User: What surface does this nanobody cover on the putative pre-16S rRNA nuclease from a Chloroflexota bacterium?

Target: MAGLLATDARASDPHRGRVIVTRLMGLDHGRKRIGVAVSDPLGIVARPVTIIVRASRREDFAELARIIDAEGVSRIVVGLPTDAESGIGIQAAKVIRWARKLHAAVDRAVSLWDESYSSEAAAELAARGKRKPGDPVDDIAAAIILQDYLDAGGITSEPGQPLDAFAHIE

Starting nanobody: EVQLVESGGGQVETGGSLRLSCQASGSDFSAYYFAWFRQRPGKEREFVATIISTDGLPTYGSSVKGRFTISRDNAKSTVYLQMNSLKPEDTAVYYCYAFDDITVSWGQGTQVTVSS

Model: It covers the target's loop and strand from D40 to P48, where hydrophobic L42, I44 and V45 lie between charged D40 and R47. The binder's CDR3 and framework meet this stretch, while CDR2 also reaches a neighboring patch around target L125, R131 and I140. Numbering is sequential along each chain, with no antibody scheme. Every structure here, and every gain, loss or lack of effect, is computed rather than measured.

User: What does L57I do in the binder?

Model: L57I is predicted to improve binding. In CDR2, leucine touches target L125, G129 and I140. Isoleucine keeps L125 and I140 and trades G129 for A126 and R131, so branching closer to the backbone may fit this patch better. The change is carried forward.

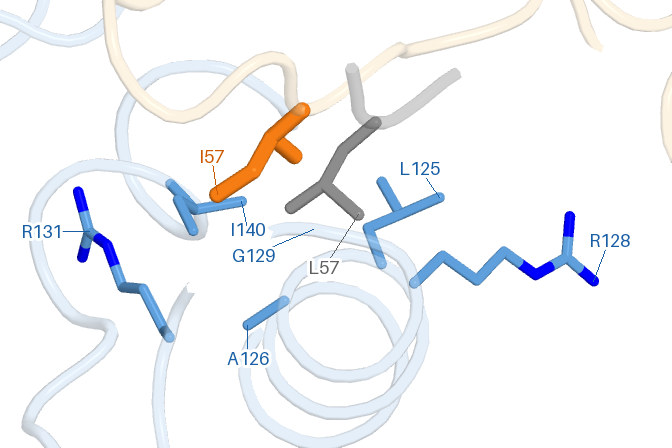
L57I, with the old side chain gray, the new one orange, and target L125, A126, R128, G129, R131 and I140 blue. Each close-up shows one of several predicted models, with close polar atoms joined by dashes; the text counts only contacts that most of the models share.

User: And adding I52W/F99Y?

Model: Predicted affinity rises. In CDR2, I52 rests against target R47 and P48. Tryptophan keeps both, reaches I140 and A143, and hydrogen-bonds to the backbone of A46. In CDR3, tyrosine retains phenylalanine's contacts with target D40, P41 and V45 and adds R47. Either change could contribute, and both join L57I in the best design so far.

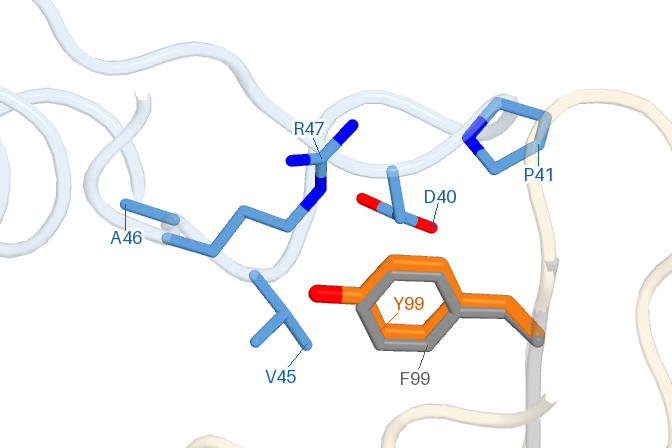
F99Y beside target D40, P41, V45, A46 and R47.

User: How does Y33F fare?

Model: The predicted effect is negative, so Y33 stays. Both rings lie against target R47 from CDR1, while elsewhere binder V104 loses contact with target R16. The hydroxyl may suit the polar surroundings of the arginine, but the local contacts don't explain the difference.

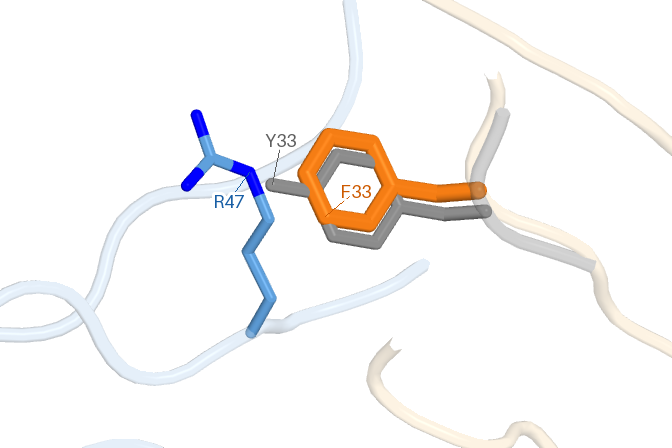
Y33F next to target R47.

User: What about I102D?

Model: Predicted binding is essentially unchanged. In CDR3, isoleucine touches target R18 and V21. Aspartate gives up V21 but forms a salt bridge with R18, and the backbone hydrogen bond to target V19 persists. The charge pair may just offset the lost hydrophobic contact. I102 is retained.

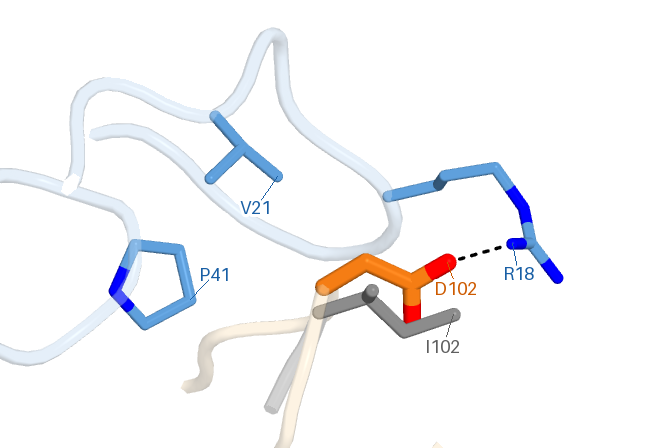
I102D with target R18, V21 and P41.

User: What happens with Y33L/Y97M?

Model: This mutant is predicted to impair binding severely and is dropped. Beforehand, Y33 meets target R47, while Y97 in CDR3 hydrogen-bonds to target D40 and nestles against L42, I44 and V45. With both rings gone, the nanobody cannot be placed reliably, and this pair alone cannot show which loss matters more.

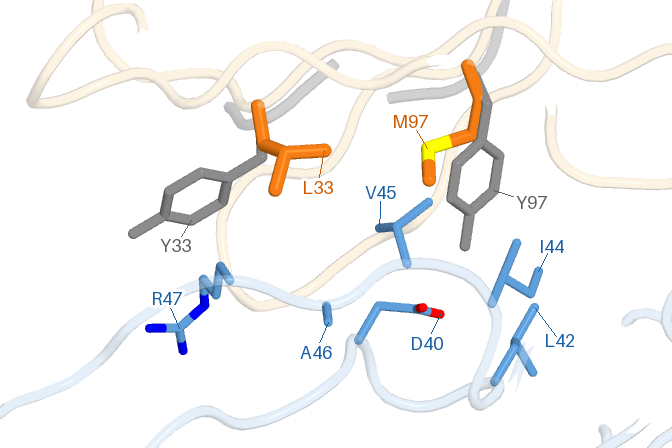
Y33L/Y97M with target D40, L42, I44, V45, A46 and R47.

User: What is the effect of D55G?

Model: Predicted affinity falls. D55 in CDR2 forms a salt bridge with target R131 and a backbone hydrogen bond with K130, whereas glycine holds no lasting contact. Removing the charge and making the loop more flexible probably loosens this edge of the interface, so D55 stays.

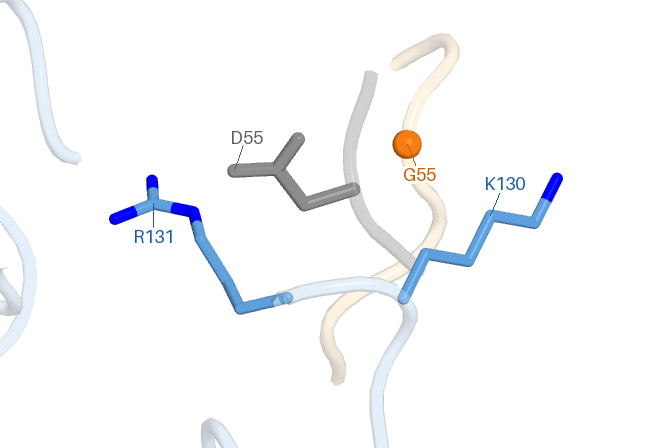
D55G near target K130 and R131.

User: And Y97L?

Model: Y97L is predicted to destabilize the complex greatly and is set aside. No dependable binding arrangement emerges. Leucine is hydrophobic, but it cannot hydrogen-bond to target D40 and probably covers L42, I44 and V45 less well than the tyrosine ring.

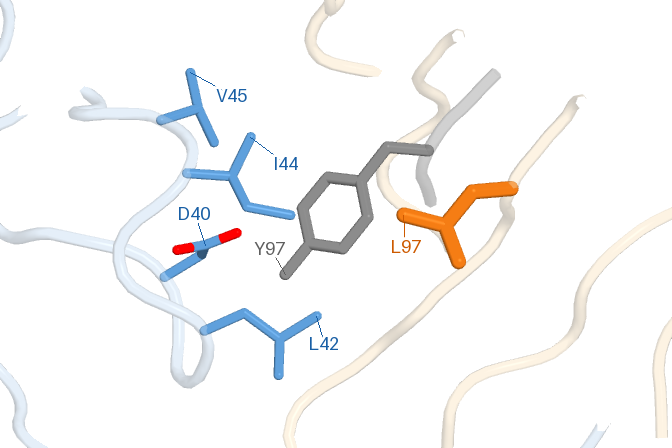
Y97L among target D40, L42, I44 and V45.

User: How does W52L/I102D compare with the best design so far?

Model: Predicted binding is reduced, and neither change is kept. Leucine still touches target R47 and P48 but loses I140, A143 and the hydrogen bond to A46. Binder D102 again pairs with target R18. Since I102D alone is neutral, W52L is the likely cause, suggesting that tryptophan's reach and ring NH matter.

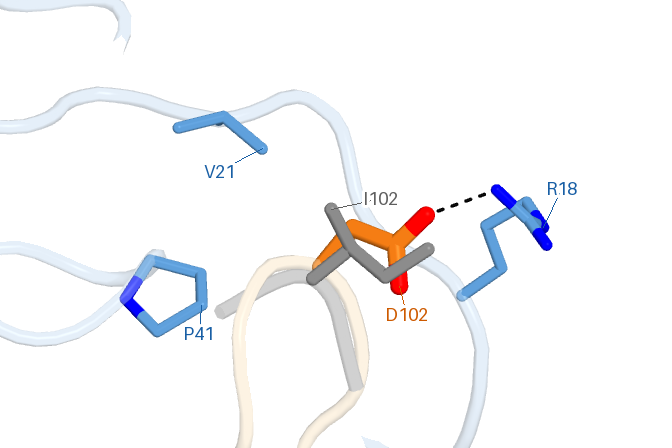
The I102D change of this mutant, with target R18, V21 and P41.

User: What does D100L/T103I do?

Model: The predicted effect is neutral. In CDR3, D100 only grazes target P41 and leucine finds no steady partner, while position 103 touches target G17 with either side chain. Binder D101 gains a salt bridge to target R23, but losses elsewhere, including the contacts of binder A35 and F37 with target V45, may cancel it. Neither change is adopted.

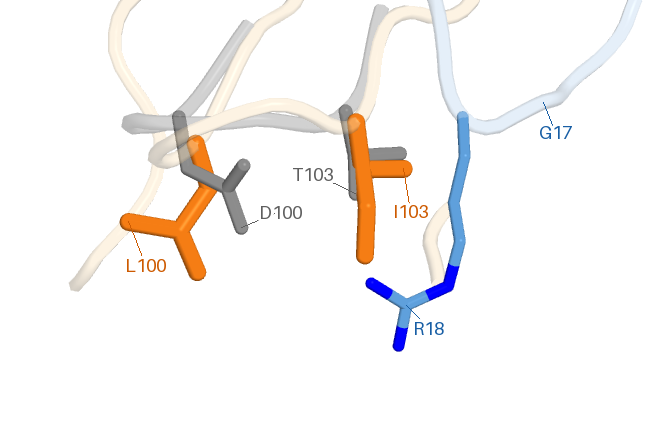
D100L/T103I with target G17 and R18.

User: What about Y97D?

Model: Predicted affinity falls sharply, so Y97 remains. Aspartate keeps none of tyrosine's contacts, and the nanobody shifts, moving its Y33 from target R47 to V45. A short, negative side chain seems poorly suited to a hydrophobic patch bordered by the target's own negative D40.

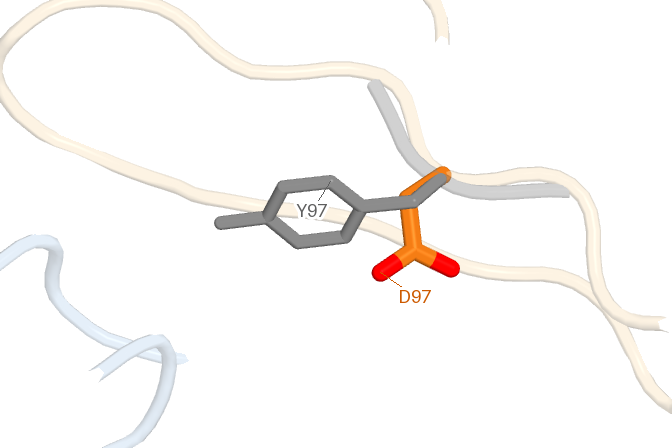
Y97D, with the old binder laid onto the new pose and no target residue near enough to draw.

User: And T50W?

Model: The predicted effect is strongly negative, and the change is discarded. T50 in CDR2 sits against target V45, but the mutant has no trustworthy placement from which to read new contacts. The likeliest explanation is that tryptophan is too bulky for this spot.

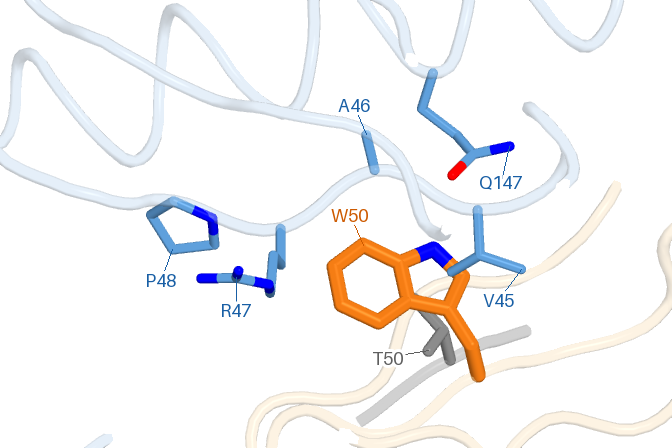
T50W with target V45, A46, R47, P48 and Q147.

User: What does D100L do by itself?

Model: Predicted binding stays about the same. Aspartate's glancing contact with target P41 disappears, and leucine makes no consistent one in its place. This side chain appears to contribute little to the interface, and the design keeps D100.

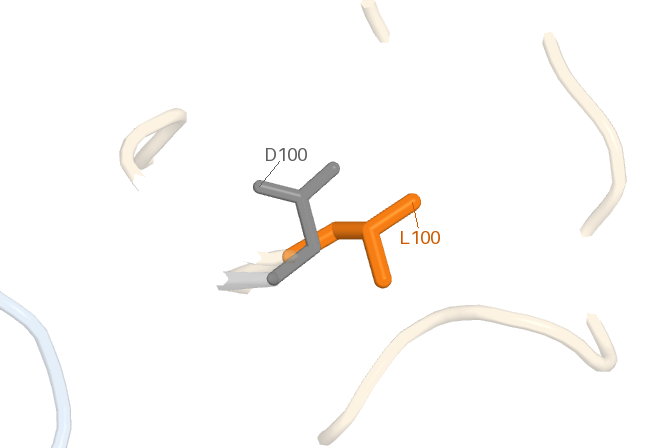
D100L, with no target residue close enough to show.

User: How does P58Y fare?

Model: P58Y is predicted to stabilize the complex. Proline in CDR2 already leans on target R128. Tyrosine keeps that contact and adds a hydrogen bond to it through its own backbone, although binder W52 loses touch with target I140. The gain may come from freeing the backbone of proline's constraint as much as from the aromatic ring. P58Y joins the best design so far.

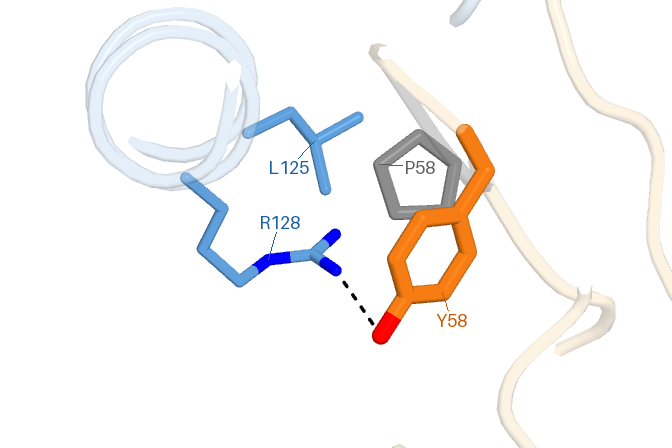
P58Y beside target L125 and R128.

User: What happens with Y99M?

Model: Predicted binding is greatly reduced, so Y99 stays. Tyrosine spans target D40, P41, V45 and R47, whereas with methionine the nanobody's position becomes uncertain. Phenylalanine supports a modelled complex in the starting design, which suggests that a flat aromatic ring is the main requirement here.

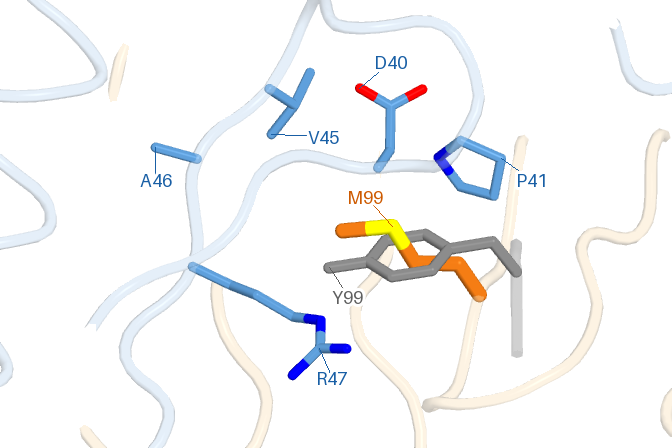
Y99M with target D40, P41, V45, A46 and R47.

User: And T50E/T59G?

Model: This pair is predicted to impair binding heavily and is not kept. In CDR2, T50 contacts target V45 and T59 merely brushes target L125. The mutant gives no reliable structure of the complex. Burying a charge beside V45 could be costly, and glycine could loosen the loop, but neither change is tested alone.

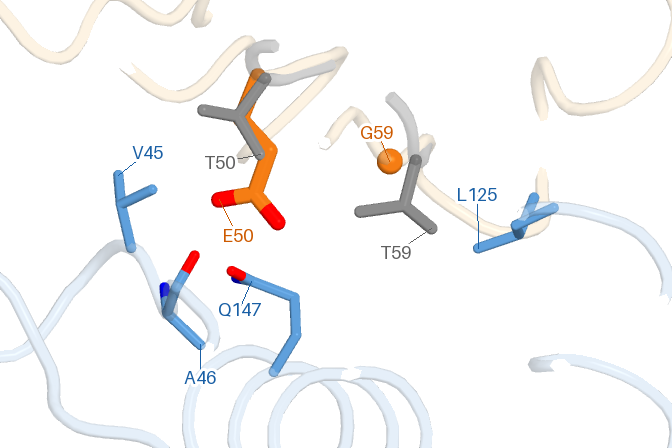
T50E/T59G laid onto the earlier design's pose, with target V45, A46, L125 and Q147.

User: Which design is best overall?

Model: It is I52W/L57I/P58Y/F99Y, which has a confidently modelled interface and much better predicted binding than the start.

Its sequence: EVQLVESGGGQVETGGSLRLSCQASGSDFSAYYFAWFRQRPGKEREFVATIWSTDGIYTYGSSVKGRFTISRDNAKSTVYLQMNSLKPEDTAVYYCYAYDDITVSWGQGTQVTVSS

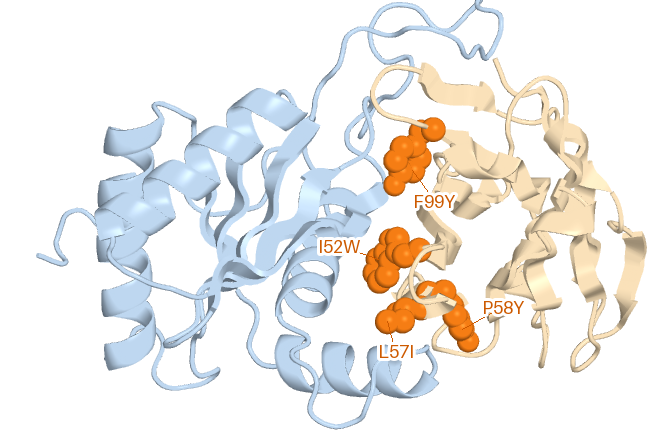
The whole final complex, with the target pale blue, the binder pale orange and the side chains that differ from the start as orange spheres.

User: What does this target want from a binder?

Model: The predictions favor aromatic rings over the target's D40 to P48 stretch. That means tyrosine at binder position 97 to bond with target D40 and cover its hydrophobic neighbors, an aromatic at 99, tyrosine rather than phenylalanine at 33, and tryptophan at 52 to reach the backbone of target A46. Position 50, against target V45, does best with the small, uncharged threonine.

Along target L125 to R131, they favor isoleucine at binder position 57, tyrosine over proline at 58, and aspartate at 55 to pair with target R131. Binder positions 100, 102 and 103 tolerate the changes tried, with no predicted gain. What the predictions argue against is replacing the ring at 97 or 99, shrinking 52, stripping the side chain from 55, and putting bulk, or possibly charge, at 50.